# Substitutions in a minibinder against an Algoriphagus GRAM domain-containing protein

The surface covered by the binder was a largely hydrophobic stretch of helices, bordered by more polar loops, on a GRAM domain-containing protein from an unclassified Algoriphagus. The 67-residue starting design met it with a helix, strands and connecting loops.

Target sequence: MTKQEKIRFSKKLTKASYVMGFFYSIIFFTSRFFSNDYSLIASLFGSIAGGFVGSYVYYLITKKITFSLLEEIERGFQATIIPESRFESFVEIGEHFSKKSGKIFVTDDYLIFKPNRFNSSENQPFDKIPLKDISLVSVEKPLFLGNEKIKISVNENQFVITPFEECSEVMKYLKSA

Starting design: ERKYKLKKSFSFEVPDDPEIFALVFILTLLLNIKLTKDGKKGAFPFFFYDPRNGHYVLFIFIFEEEE

Predicted starting complex, target first:
Amino acid sequence: MTKQEKIRFSKKLTKASYVMGFFYSIIFFTSRFFSNDYSLIASLFGSIAGGFVGSYVYYLITKKITFSLLEEIERGFQATIIPESRFESFVEIGEHFSKKSGKIFVTDDYLIFKPNRFNSSENQPFDKIPLKDISLVSVEKPLFLGNEKIKISVNENQFVITPFEECSEVMKYLKSA
Amino acid sequence: ERKYKLKKSFSFEVPDDPEIFALVFILTLLLNIKLTKDGKKGAFPFFFYDPRNGHYVLFIFIFEEEE
Repeated sequence: MTKQEKIRFSKKLTKASYVMGFFYSIIFFTSRFFSNDYSLIASLFGSIAGGFVGSYVYYLITKKITFSLLEEIERGFQATIIPESRFESFVEIGEHFSKKSGKIFVTDDYLIFKPNRFNSSENQPFDKIPLKDISLVSVEKPLFLGNEKIKISVNENQFVITPFEECSEVMKYLKSA
Repeated sequence: ERKYKLKKSFSFEVPDDPEIFALVFILTLLLNIKLTKDGKKGAFPFFFYDPRNGHYVLFIFIFEEEE
């Protein structure tokens, strides 16, 4: 992974840790208040402290495990060499349960997707797409949580790409076709 | 002195959808309230993003107060 991809992913983990901390605060509050062992004020203080501690612990655990898994995925791509590639990024392609994780590579003429070895090969969304065949490129923003996605149209097919890189950077290479 | 012991854990994959996350958080909160009232137990969610397949794994840890 590039330094920019790592920084951007760490920001996603930080955002997730804030959301989890907020939910842990609510959970700690309901546990204390509905146990009838604590006053309203004691429940509130406990919930705030629990939320901050929970958020920090969540961040540390998730960062350690997720970056370890990302390193293993990156090692799986060491033998994947596309010499004419102008740009590469870790991505997710698809939505919901059909989602595949891997890397995209953009050459002068093609958008290439290589799934990581942990994905099934039977349901690969595409192998490569001529850049000239991409007719519509747009960025889909999330409502509240989640990541920006790139929608591309290729003839009658649509693909949804969620890059680890900023969508604006990826769009530069897709639109230049 | 109060002690909390991990009694059970559940795990399953969830898609990366905001509606599903909201539903999961609501159900976990309701479960936690019920467990707190019924037996001095608690339920805590833990969403782990698995970059290998791009899915989240939800862990639900259930704790019980001893003694």

All structures and outcomes were computed predictions, and none was measured. Each trial was built on, and compared with, the best design up to that point, called the working design. Substitutions always refer to the binder.

## Trial 1: F25V+P51M

The predicted interaction of the F25V+P51M variant lost strength against the working design. In the binder's helix, F25 had rested against target M20 and F23, whereas the shorter valine reached only F23. In a binder loop, M51 kept proline's contacts with target L69, L70 and I73, gave up T66 and extended to F9 and F164. Nearby, binder Y49 lost target F9. Reduced hydrophobic coverage or the loss of proline's rigidity may have outweighed the new contacts.

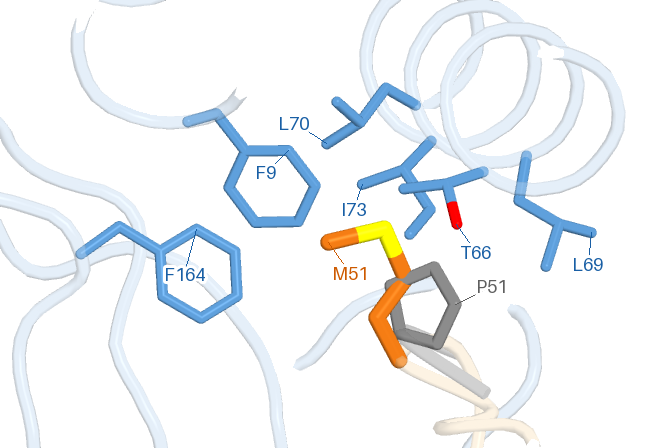
P51M is shown with target F9, T66, L69, L70, I73 and F164, with the old side chain gray, the new one orange and target residues blue. Dashes in these pictures mark polar contacts in a single prediction; the description keeps to bonds found in a majority of the models.

## Trial 2: F25D+L29R

Modelled binding by the F25D+L29R variant trailed that of the working design. D25 lost target M20, and R29 touched only I26, where leucine had covered I26, I27 and T30. Binder N32 also lost its hydrogen bonds to target T30, S31 and the I27 backbone. Charged groups are costly to strip of water, which probably made them a poor match for this nonpolar face.

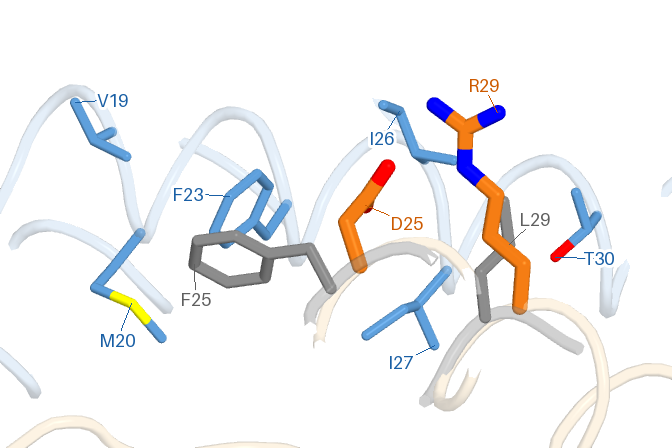
L29R and F25D are shown with target V19, M20, F23, I26, I27 and T30.

## Trial 3: F25L+F48I

F25L+F48I was predicted to be about equivalent to the working design, which was retained. L25 touched target F23 but not M20. On the binder's second strand, F48 had lain against target I65, T66 and L69, while isoleucine met T62 and I65. Binder Y49 gained a backbone hydrogen bond to target T66. Aliphatic side chains thus appeared able to replace both aromatic rings.

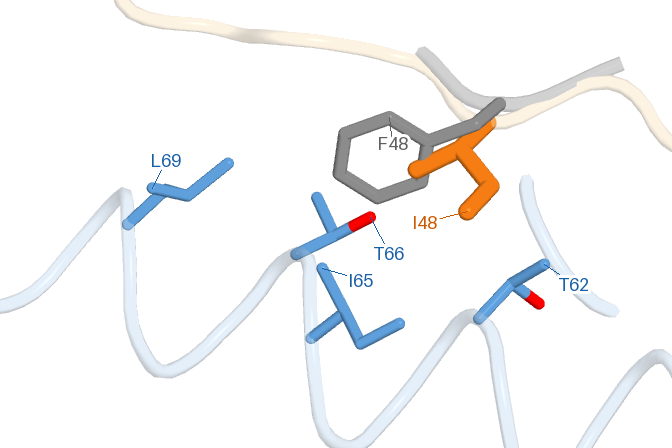
F48I is shown with target T62, I65, T66 and L69.

## Trial 4: L29Y+T36L

Under L29Y+T36L, predicted affinity for the target held roughly steady, and neither substitution was kept. Y29 exchanged target I27 for F23 and added a hydrogen bond to T30. At the far end of the helix, T36 had touched target S31, F34 and S35, but leucine only grazed T30 and S31. Binder N32 again lost its hydrogen bonds, a loss that the tyrosine may have offset.

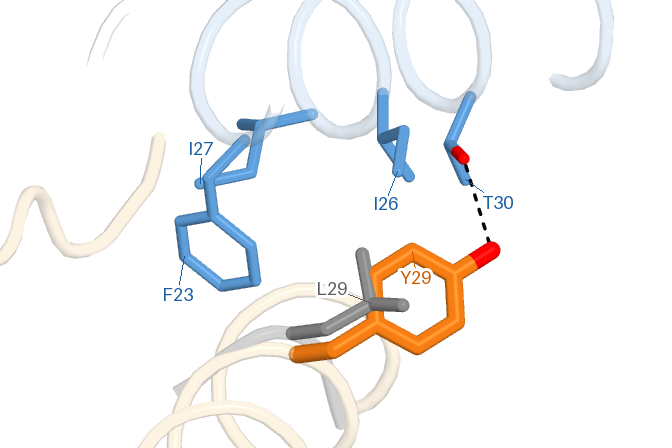
L29Y is shown with target F23, I26, I27 and T30.

## Trial 5: F47Y+F48M

The F47Y+F48M variant was expected to bind about as tightly as the working design, which stayed in place. Y47 preserved the contact with target M20 and the backbone hydrogen bond to Y58, and its hydroxyl found no evident partner. M48 retained only target I65, suggesting that the wider reach of F48 was dispensable.

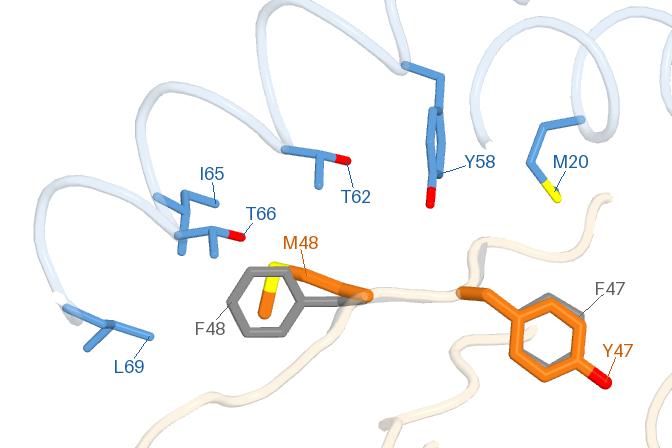
F48M and F47Y are shown with target M20, Y58, T62, I65, T66 and L69.

## Trial 6: R2Y+P45E

With R2Y+P45E, the modelled interaction was weaker than that of the working design. Tyrosine removed the salt bridge from binder R2 to target D37 and made no lasting contact of its own. On the second strand, E45 kept the backbone hydrogen bond to target Y24 but lost proline's nonpolar contacts with Y24 and I27. The hydrogen bonds of binder N32 also disappeared, so several losses could have contributed.

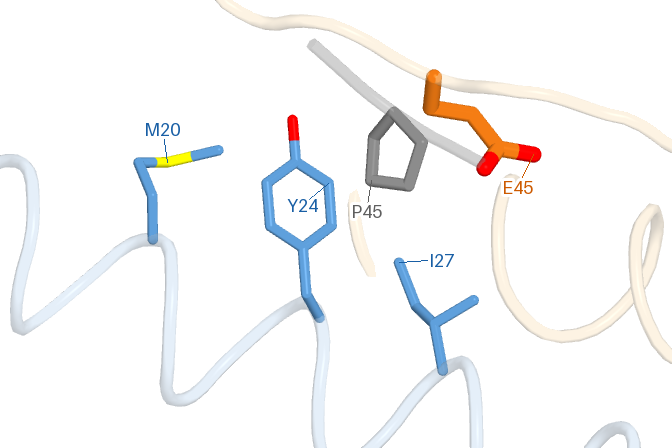
P45E is shown with target M20, Y24 and I27.

## Trial 7: F25M+F46I

Predicted binding by the F25M+F46I variant resembled that of the working design, and the pair was set aside. M25 reached both target M20 and F23, as phenylalanine had, consistent with a long, flexible hydrophobic side chain filling the same space. On the second strand, I46 stayed against target Y58 but lost I61, at no apparent net cost.

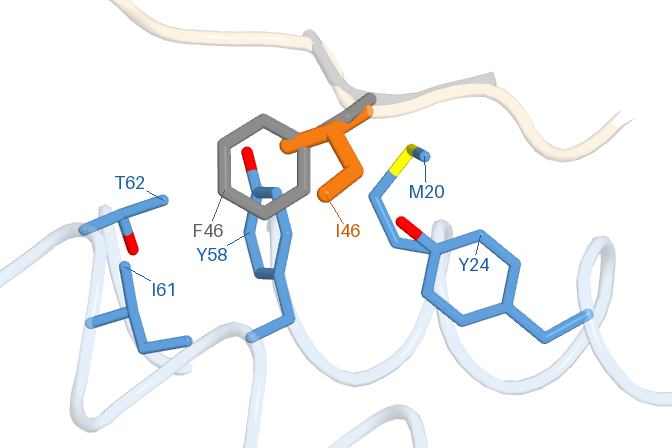
F46I is shown with target M20, Y24, Y58, I61 and T62.

## Trial 8: I33L+P45F

The prediction for I33L+P45F was worse than for the working design. Binder I33 had sat against target T30, whereas leucine merely brushed T30 and F34. F45 kept the backbone hydrogen bond to target Y24 and the contact with I27, but its side chain met F23 instead of Y24. Binder N32 lost its hydrogen bonds to target I27 and T30. Both replacements of P45 belonged to weaker variants, hinting that its compact ring suited the site, although neither was tested alone.

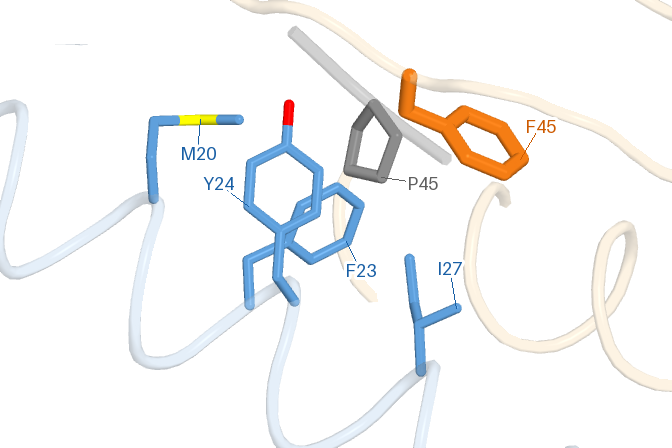
P45F is shown with target M20, F23, Y24 and I27.

## Trial 9: F25L+N32H

Under F25L+N32H, computed affinity for the target went up, and this variant became the working design. L25 here touched both target M20 and F23. In the helix, H32 reproduced asparagine's contact with target I27 and its hydrogen bonds to T30, S31 and the I27 backbone. On the strand, binder F47 gained contact with target Y58, F48 with T62, and Y49 a backbone hydrogen bond to T66, while a few contacts elsewhere lapsed.

Histidine can donate and accept hydrogen bonds while offering a broader surface than asparagine. Since F25L had been part of a neutral pair in trial 3, N32H was a plausible source of the gain, but it was not isolated.

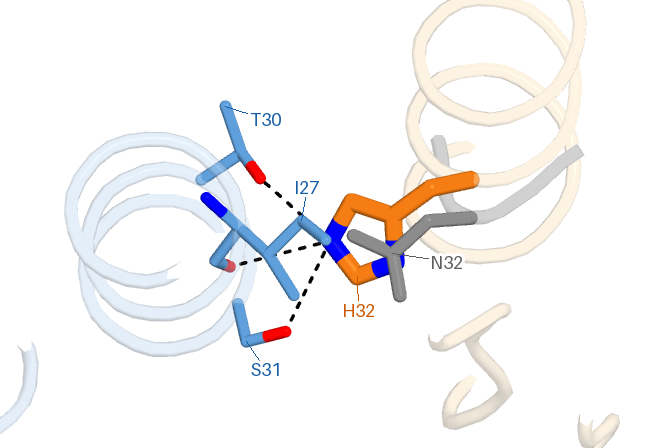
N32H is shown with target I27, T30 and S31.

## Trial 10: D17T+F47Q

One would expect the D17T+F47Q variant to bind about as tightly as the working design, and it was not adopted. In the loop before the helix, T17 preserved aspartate's hydrogen bond to target H96. Q47 maintained the contacts with target M20 and Y58 and added a hydrogen bond to Y58, while binder D16 lost its salt bridge to target K99. Position 47 therefore seemed to tolerate a neutral polar side chain.

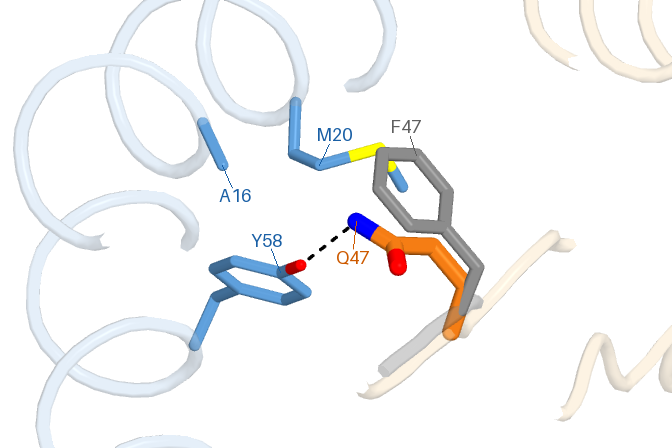
F47Q is shown with target A16, M20 and Y58.

## Trial 11: L29R+H55M

The predicted interaction of the L29R+H55M variant fell far below that of the working design. R29 exchanged leucine's contact with target I26 for a hydrogen bond to T30. Along the same helix, binder L25 lost target M20 and H32 lost its hold on I27. On the third strand, M55 still touched target F97 but could not supply histidine's hydrogen bond to the H96 backbone. As in trial 2, arginine seemed to unsettle the helix contacts, and the missing bond at position 55 may have compounded this.

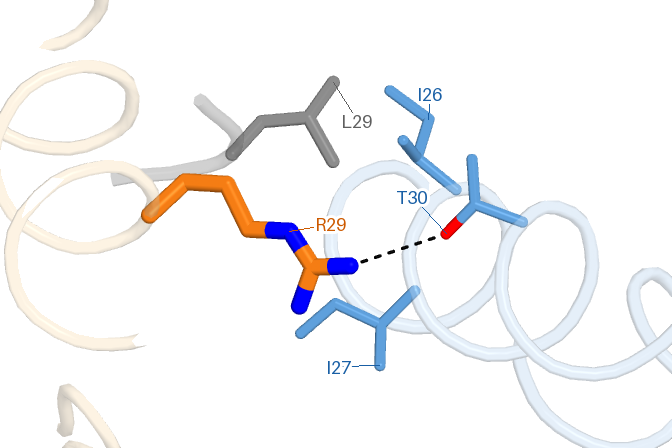
L29R is shown with target I26, I27 and T30.

## Trial 12: L25V+L29A

In the models, binding by the L25V+L29A variant lagged behind that of the working design. V25 lost target M20, as in trial 1, and A29 touched F23 in place of I26. Binder F47 and F48 also lost their side-chain contacts with target Y58 and T62, respectively. Shrinking neighbouring side chains on one helical face probably left the hydrophobic interface underfilled.

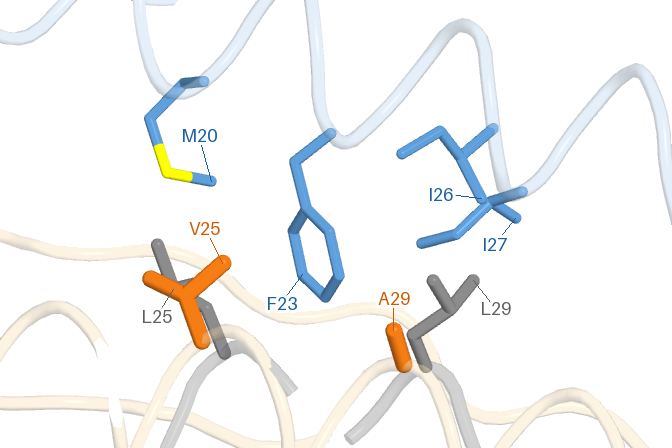
L25V and L29A are shown with target M20, F23, I26 and I27.

## Trial 13: V24A+F48I

V24A+F48I came out roughly level with the working design in predicted binding and was not carried forward. Helix position 24 made no persistent target contact as either valine or alanine. I48 kept target I65 and relinquished T62, again suggesting that an aromatic ring was unnecessary there.

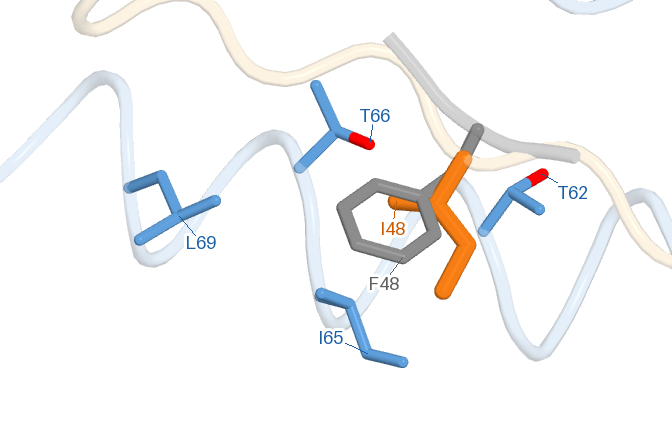
F48I is shown with target T62, I65, T66 and L69.

## Trial 14: A22I+L29V

Under A22I+L29V, predicted affinity rose, making this variant the working design. Binder A22 had made no stable target contact, whereas isoleucine lightly touched V19, F23 and L145. V29 moved from leucine's partner, target I26, to F23 and I27. Binder I26 also gained target F23, and binder D16 formed a salt bridge with target K12. The gain may have reflected closer enclosure of target F23 by branched hydrophobic side chains, although the two substitutions could not be separated.

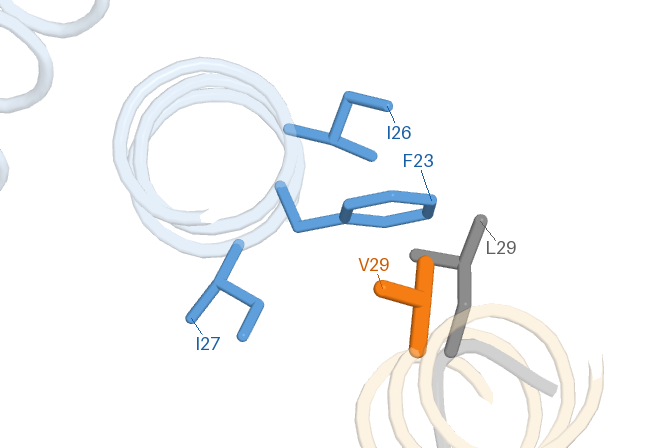
L29V is shown with target F23, I26 and I27.

## Trial 15: F47L+F48I

The F47L+F48I variant was expected to bind more tightly than the working design and replaced it. L47 retained target M20 and the backbone hydrogen bond to Y58, while I48 kept I65 and lost T62. These local contacts did not explain the gain. Elsewhere, binder F21 gained target A16 and M20, and binder D17 regained close contact with target H96, so the smaller strand residues may have let the helix settle. F48I had appeared in neutral pairs earlier, pointing to F47L or to the combination in this background.

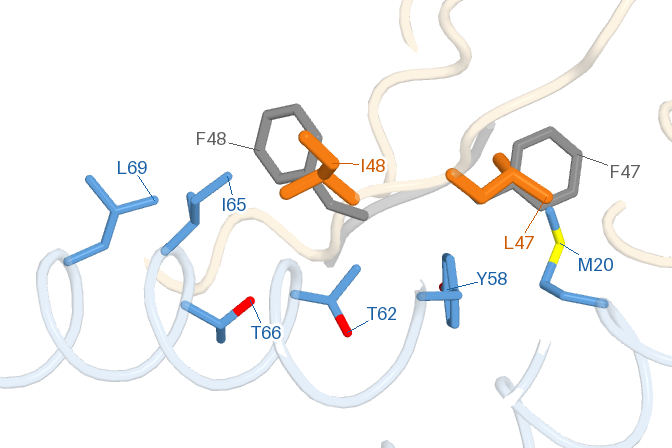
F47L and F48I are shown with target M20, Y58, T62, I65, T66 and L69.

## Trial 16: P15E+I33F

The computed interaction of the P15E+I33F variant was weaker than that of the working design, which was retained. E15 kept proline's contacts with target H96 and F97 and formed a hydrogen bond to H96. However, binder D17 lost its contacts with H96, and D16 lost its salt bridge to target K12. F33 added target I26 to the existing T30 contact. Replacing a rigid proline with another acid beside D16 and D17 may have disturbed the loop more than the new contacts could repay.

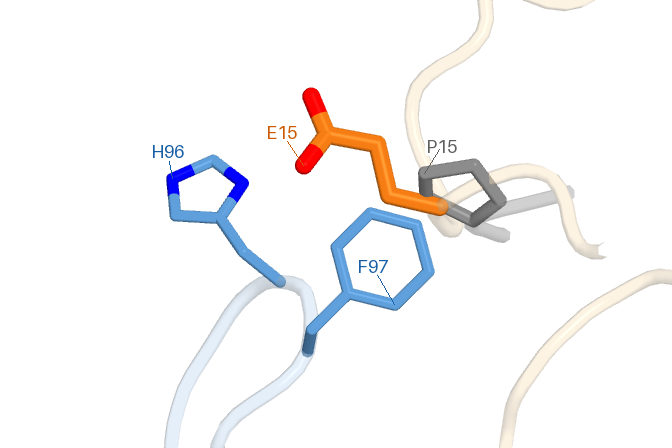
P15E is shown with target H96 and F97.

## Final design

The best design overall came from trial 15 and carried A22I+F25L+L29V+N32H+F47L+F48I. It was predicted to bind far better than the starting design, with a confidently modelled interface.

Final sequence: ERKYKLKKSFSFEVPDDPEIFILVLILTVLLHIKLTKDGKKGAFPFLIYDPRNGHYVLFIFIFEEEE

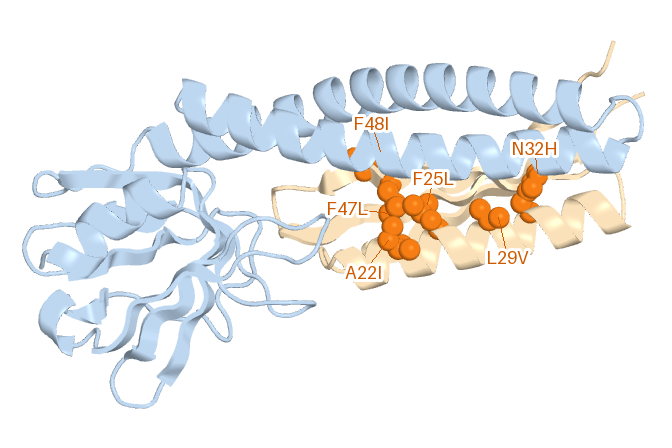
The whole final complex is shown with the target pale blue, the binder pale orange and side chains that differ from the start as orange spheres.

## What the predictions favor against this target

The predictions favored a hydrophobic helical face, with binder F21, I22, L25, I26 and V29 together covering target A16, V19, M20, F23 and I27. Medium-sized aliphatic side chains suited positions 22, 25 and 29. Beyond them, position 32 appeared to suit a hydrogen-bonding residue, histidine in the best design, facing target T30, S31 and the I27 backbone.

On the strand, binder positions 45, 47 and 49 made backbone hydrogen bonds to target Y24, Y58 and T66. Positions 46 to 48 tolerated varied side chains, with F46, L47 and I48 in the best design. Binder Y49 and R52, never substituted, supplied hydrogen bonds to target E92 and to N116 and N119, respectively. At the margins, the best design paired binder R2 with target D37, binder D16 with target K12 and K99, and binder D17 and H55 with target H96.

The predictions argued against charge at positions 25 and 29, valine at 25, alanine at 29, and replacement of R2, I33, H55 or the prolines at 15, 45 and 51. Because every substitution was tested in a pair, these cautions were inferences from combined effects.